Fitting a nanobody to a taro gag domain

How does a binder cover exposed hydrophobic side chains while also satisfying the charges and backbone groups beside them? That is the problem posed by a patch of helices and loop on the retrotransposon gag domain-containing protein from Colocasia esculenta (taro).

Target sequence: MQTHAHTQAALQAQLEAQQAQGPAQDHGGPSTMERFKRMTPHSFKGESDPLMAESWLRETKKIFRAIRCPDEDKVTLATYMLQERADVWWSSLLRTRFVDGVVGVAWDAFVRLFRARFVP

Starting nanobody: EVQLVESGGRLVRTGGSLRLSCAASGYTFGIATMGWFRQAPGKEREVVAAINTNWGSTWHADFVKGRFTISRDNAKNTVYLQMNSLKPEDTAVYYCAADSGGGSRSYSRYWGQGTQVTVSS

Folding the sequences together gives this model.
């Protein structure tokens, strides 16, 4: 029994309970992190030259467009490439938020914070 | 959603050592920071240590520096607190916490149930 209107909510529930046709959501393709790494993203070490910071940010955004990165993954992937002073900066920011209970950094907020620190 | 389960709290003598564990399950991809808080009777909950989940960068409160070490095992989504040179003032309920990093509309902090650490004279 299949109706188109029934398919949206009820079929999703049935597919989650019924796995007879194969794994739901399992397409065997590479994860977002694997696709990101294959684009050979550059690290950013917190160099003092603002042009290096802007170049890194621009290149990272281009990679996100090329792999159609979901918005909720962008901060995680970008911060994966931070090293040295940039890693220290990000870790300190996360610690302050952890202590204060302010959870989450949206991509737009990350870009603003990054520029405030490295492109003054 | 994320569930956190702590284990390892128990009674130990002054100068002893203890390792706490916090296992995370559920949707953990977006978790950026995990760490430990503690709350002694009659005191406010205070942060003890934190670890960044992408590079493993760590932070420790000054009152535990050199004695406690936070670490994690990415393969098992588990964070540890190695507690050495324990003092009676370390007696508290220890809580694991995990914070979302960003990007998700569900920005949340998750807490474990707590595990009691008691340090006797």
């Amino acid at each position: 029994m299949q109706t188109h209107a029934h398919t949206q909510a009820a079929l999703q529930a049935q597919l989650e309970a019924q796995q007879a046709q194969g794994p739901a959501q399992d397409h065997g393709g590479p994860s977002t992190m694997e696709r990101f790494k294959r684009m050979t993203p550059h690290s950013f070490k917190g160099e003092s030259d603002p042009l290096m910071a802007e170049s890194w940010l621009r290149e990272t955004k281009k990679i996100f467009r090329a792999i159609r990165c979901p918005d909720e993954d962008k901060v995680t992937l970008a911060t994966y490439m931070l090293q040295e002073r940039a890693d220290v900066w990000w870790s300190s920011l996360l610690r302050t938020r952890f202590v204060d209970g302010v959870v989450g950094v949206a991509w737009d907020a990350f870009v603003r914070l990054f520029r405030a620190r490295f492109v003054p | 959603e994320v569930q956190l389960v702590e284990s390892g709290g128990r009674l130990v003598r002054t100068g002893g050592s203890l390792r706490l564990s916090c296992a995370a399950s559920g949707y953990t991809f977006g978790i950026a920071t995990m760490g430990w808080f503690r709350q002694a009777p009659g005191k406010e909950r205070e942060v003890v240590a934190a670890i960044n989940t992408n590079w493993g960068s760590t932070w420790h409160a000054d009152f535990v520096k050199g004695r406690f070490t936070i670490s994690r095992d990415n393969a098992k989504n588990t964070v540890y607190l190695q507690m050495n040179s324990l003092k009676p003032e370390d007696t508290a309920v220890y809580y694991c916490a995990a914070d979302s990093g960003g990007g998700s509309r569900s920005y949340s902090r998750y807490w474990g149930q707590g595990t009691q650490v008691t340090v006797s004279s």

All structures and binding changes here are computed from modelled interfaces, not measured. Each candidate is built on the baseline, the best design so far, and compared with it. Numbering runs sequentially along each chain, without an antibody scheme.

What does G101W/G102Y do in the binder's CDR3 loop?

Result: The calculation strongly disfavors it. In the baseline, binder G101 makes a backbone hydrogen bond with target V105, and binder G102 grazes the surface. With both aromatics, the nanobody cannot be placed reliably. Two adjacent rings may crowd or stiffen the loop.

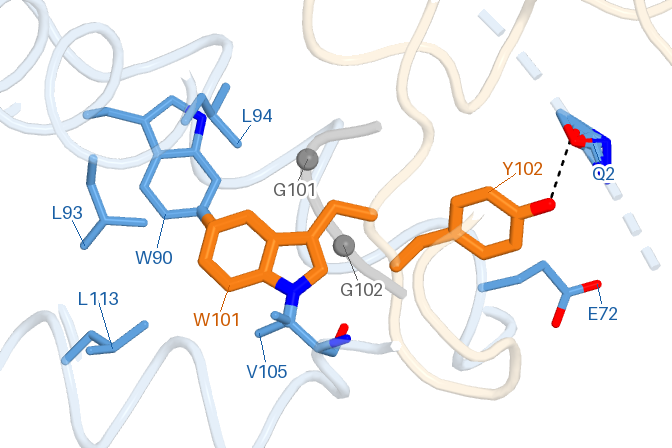
G101W/G102Y near target E72, W90, L94 and V105, with old side chains gray, new ones orange and target residues blue. The close-ups each come from a single predicted structure, whose polar contacts are dashed; some don't hold up in repeat predictions, and the text doesn't count them.

How does N54L fare in CDR2?

Result: It underperforms in silico. The asparagine hydrogen-bonds to the backbone of target T79, which a leucine side chain cannot do. That loss is a plausible cause, though the new complex is too uncertain to inspect.

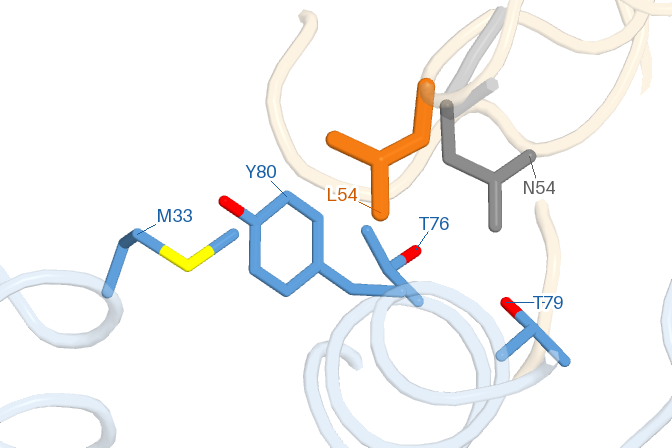
N54L beside target M33, T76, T79 and Y80.

What about N52L/W55S, also in CDR2?

Result: The predicted effect is positive, and the pair enters the baseline. Leucine packs against target S91 and L94, which asparagine only brushes, while serine gives up tryptophan's contact with target Y80. The nanobody shifts, losing backbone bonds to target G104 and V105 but gaining a hydrogen bond from its Y27 to target D73. Better hydrophobic packing may help, but neither change is tested alone.

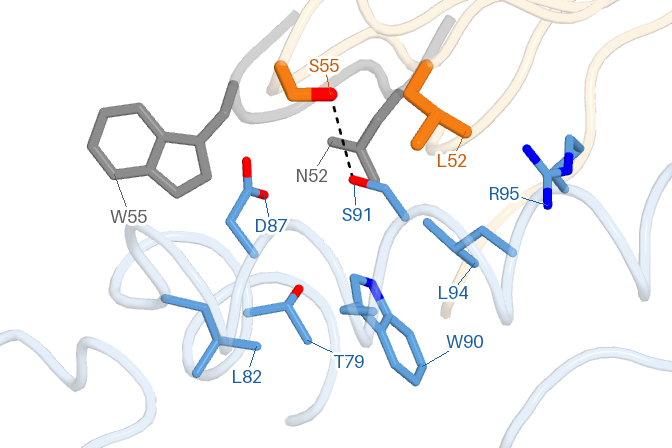
N52L/W55S with target D87, W90, S91 and L94.

What happens with G101Y alone in CDR3?

Result: This candidate outperforms the baseline in silico and replaces it. Where glycine offers little contact, tyrosine lies against target V75, W90, L94, G104 and V105 in an adjusted pose. The ring probably helps by covering this largely nonpolar surface.

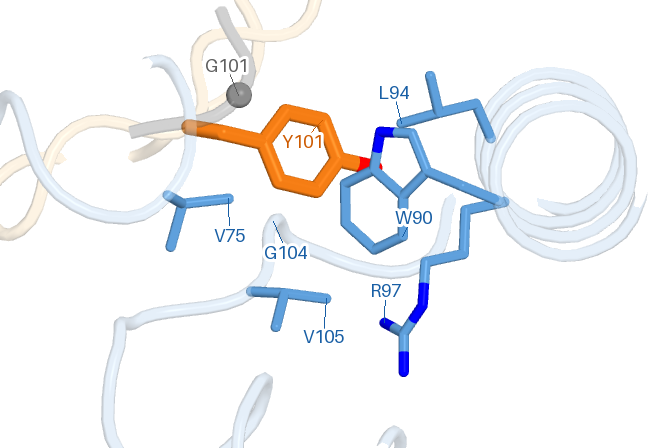
G101Y among target V75, W90, L94 and V105.

How does CDR1 respond to F29R?

Result: The change is computed to be highly unfavorable. Phenylalanine rests against target M33, D73, T76 and L77, whereas arginine makes only a salt bridge with target D73. The binder moves, and its Y27 and S108 lose hydrogen bonds to the target backbone. A charge pair seems a poor substitute for the ring's packing.

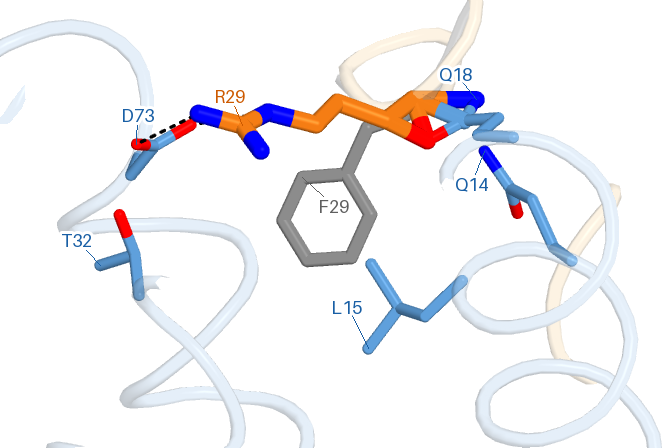
F29R near target Q18, T32 and D73, with the old binder overlaid on the new pose.

And F29M at the same position?

Result: It is disfavored by the calculation. Of the ring's partners, methionine keeps only target D73, and binder Y27 stops packing against target E72. Hydrophobicity alone appears insufficient, so shape probably matters too.

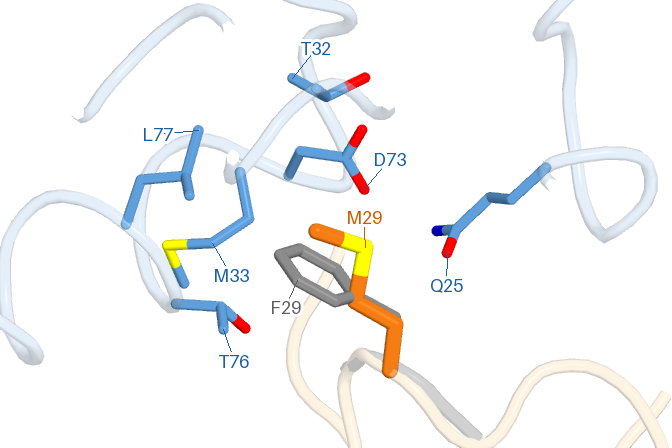
F29M with target M33, D73, T76 and L77.

What follows from F29E/S108G, spanning CDR1 and CDR3?

Result: The predicted effect is negative. Glutamate merely grazes target T76, and glycine loses serine's packing against target V103 and its bond to the backbone of target G104. Binder Y107 gains contacts along that target loop as the pose moves, apparently too little to compensate.

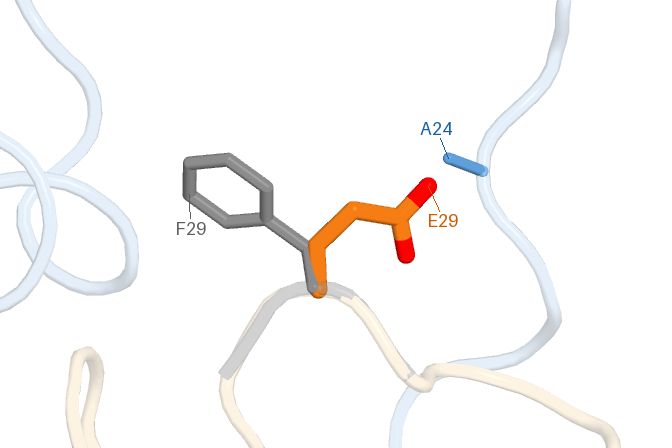
F29E near target A24, with the old binder overlaid on the new pose.

How does Y101L/G103T compare in CDR3?

Result: It underperforms by a wide margin in silico. Leucine keeps most of tyrosine's partners, trading target V75 for F98, and threonine adds a backbone hydrogen bond to target T79. The binder shifts, and its Y27 loses packing against target E72. These modest differences do not explain so large a drop.

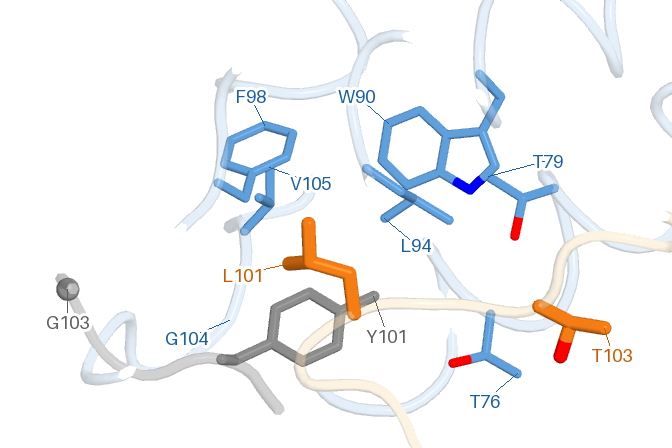
Y101L/G103T with target T79, W90, L94 and F98, the old binder superimposed on the new pose.

What do two glutamines, F29Q/L52Q, do in CDR1 and CDR2?

Result: The calculation strongly disfavors them, and no dependable arrangement emerges. Polar amides replace both the ring against target M33 and L77 and the leucine against target S91 and L94. Lost hydrophobic packing is a likely cause, with each position's share unknown.

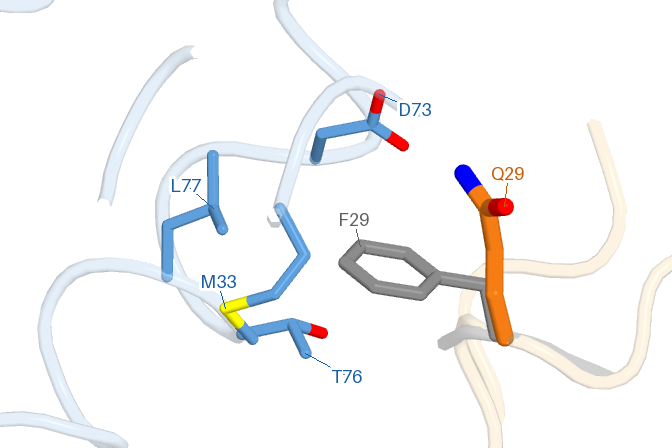
F29Q beside target M33, D73, T76 and L77, with the variant placed on the earlier pose.

Where does A32Q/G103T, in CDR1 and CDR3, land?

Result: It is computed to be highly favorable and becomes the baseline. Glutamine keeps alanine's contact with target L94, extends to target G104 and V105, and hydrogen-bonds to the latter's backbone. Threonine makes no lasting contact, where glycine brushes target E72. As the binder resettles, its F29 backbone bonds to target T76 and its N54 to the backbone of target T79, while its Y101 leaves target V75, L94 and V105. The contacts point toward glutamine, but threonine could contribute by reshaping CDR3.

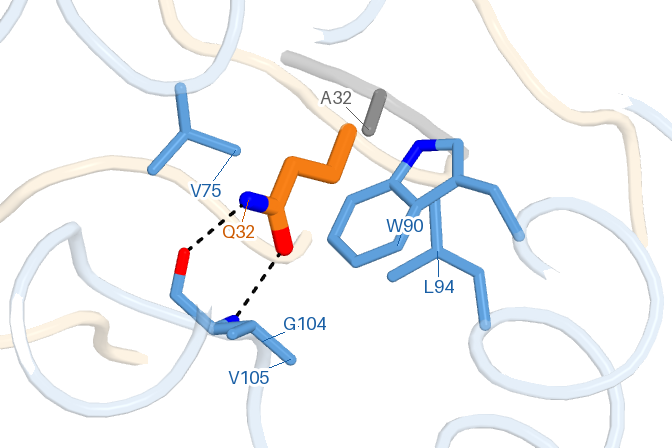
A32Q among target W90, L94, G104 and V105.

What does G35Y do at the end of CDR1?

Result: The predicted effect is strongly negative. Glycine sits at the edge of target F98, which several binder side chains already surround. Tyrosine yields no trustworthy pose, perhaps because there is no room for another ring.

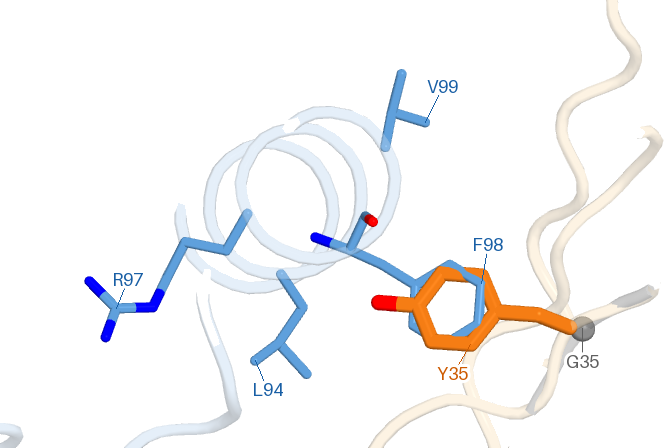
G35Y near target L94, R97, F98 and V99, with the variant placed on the earlier pose.

How does S57R play out in CDR2?

Result: This change is computed to be unfavorable. Serine's hydrogen bond to target R95 gives way to a salt bridge with target D87. The pose moves, binder F29 loses its bond to target T76, and binder Q32 trades its bond to target V105 for bonds to target T79 and W90. The longer side chain may cost more in rearrangement than its charge returns.

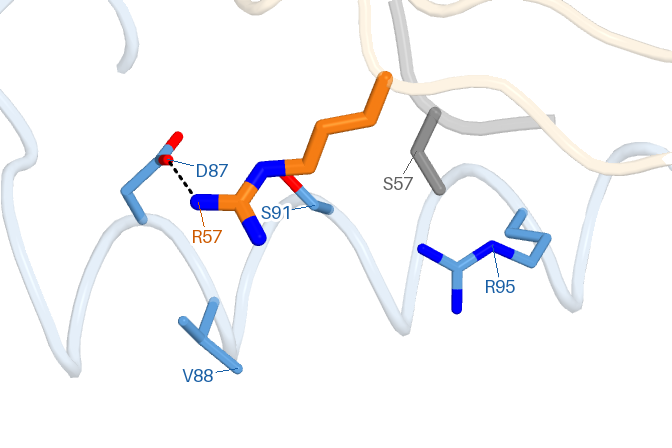
S57R with target D87, V88, S91 and R95.

What comes of exchanging CDR1 rings with Y27H/F29W?

Result: The pair is heavily disfavored by the calculation. Tyrosine hydrogen-bonds to target D73 and the backbone of target E72, while histidine finds no stable partner. Tryptophan leaves phenylalanine's site for target Q18. Being aromatic does not seem to make these residues interchangeable.

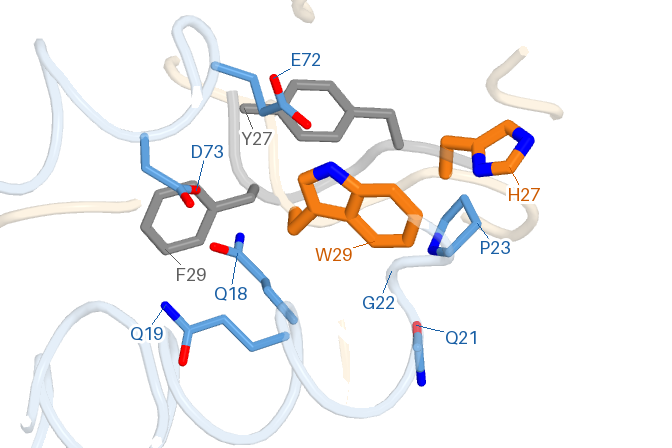
Y27H/F29W with target Q18, E72 and D73.

What is the effect of D99I/Y107V in CDR3?

Result: It underperforms severely in silico, and its placement is uncertain. In the baseline, aspartate contacts target F98, V103 and G104 and bonds to the backbone of G104, while tyrosine covers target G104 through A106. The branched replacements probably sacrifice both the bond and some coverage.

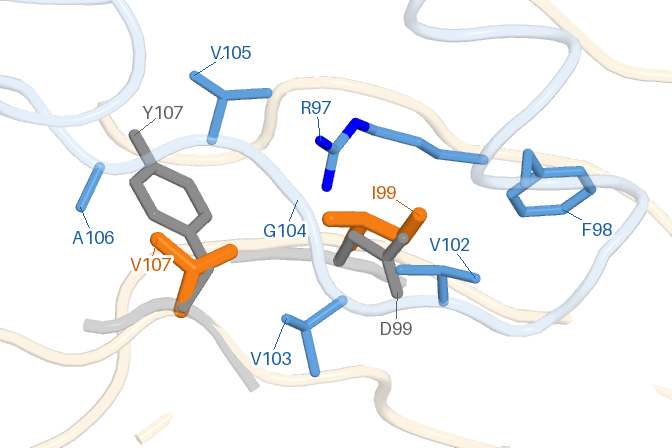
D99I/Y107V beside target F98, V103, G104, V105 and A106.

What about Y27F/S108G, which removes a hydroxyl each from CDR1 and CDR3?

Result: The predicted effect is large and negative. Phenylalanine loses tyrosine's hold on target E72 and D73, and binder F29 slips from target D73 and T76 toward E72. Binder position 108 only grazes target V103 either way, so the tyrosine hydroxyl is the likelier cause, though it is not isolated.

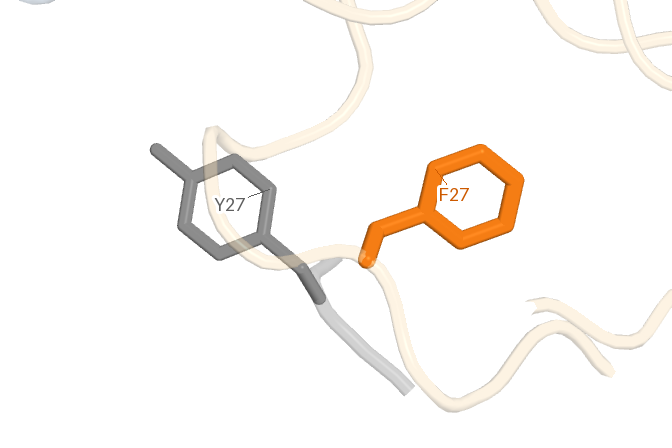
Y27F with the old binder overlaid on the new pose and no target residue close enough to draw.

The best design overall carries A32Q/N52L/W55S/G101Y/G103T. The calculation strongly favors it over the start and predicts its interface with confidence.

Final sequence: EVQLVESGGRLVRTGGSLRLSCAASGYTFGIQTMGWFRQAPGKEREVVAAILTNSGSTWHADFVKGRFTISRDNAKNTVYLQMNSLKPEDTAVYYCAADSYGTSRSYSRYWGQGTQVTVSS

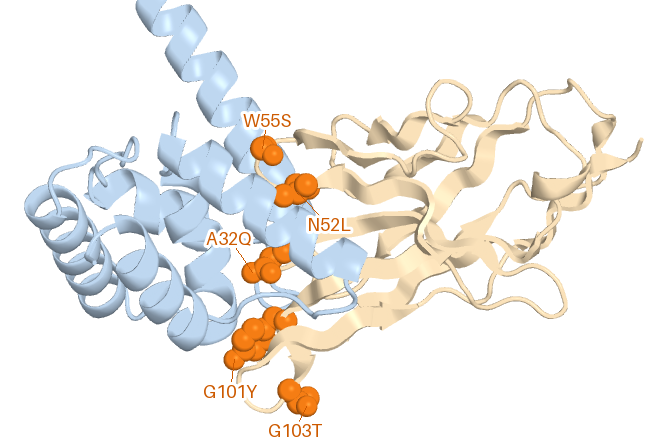
The final complex, with the target pale blue, the binder pale orange and side chains that differ from the start as orange spheres.

What does this target want from a binder? In CDR1, the predictions favor tyrosine at 27 to hydrogen-bond with target E72 and D73, and phenylalanine at 29 to fit against target M33, T76 and L77. They favor glutamine at 32, reaching the target loop's backbone, together with threonine at 103. In CDR2, they favor hydrophobic leucine at 52 paired with serine at 55, and compact hydrogen-bonding side chains at 54 and 57. In CDR3, tyrosine is preferred to glycine at 101, although it ends up against target E72, and binder D99 and Y107 hold the target loop. Binder T33, F37, V47, A50, D99 and R109 enclose target F98.

The predictions argue against bulk at binder position 35, adjacent large rings at 101 and 102, and nonpolar replacements for side chains that bond to the target backbone. They also disfavor arginine at 29 or 57, where a new salt bridge displaces existing packing or hydrogen bonds.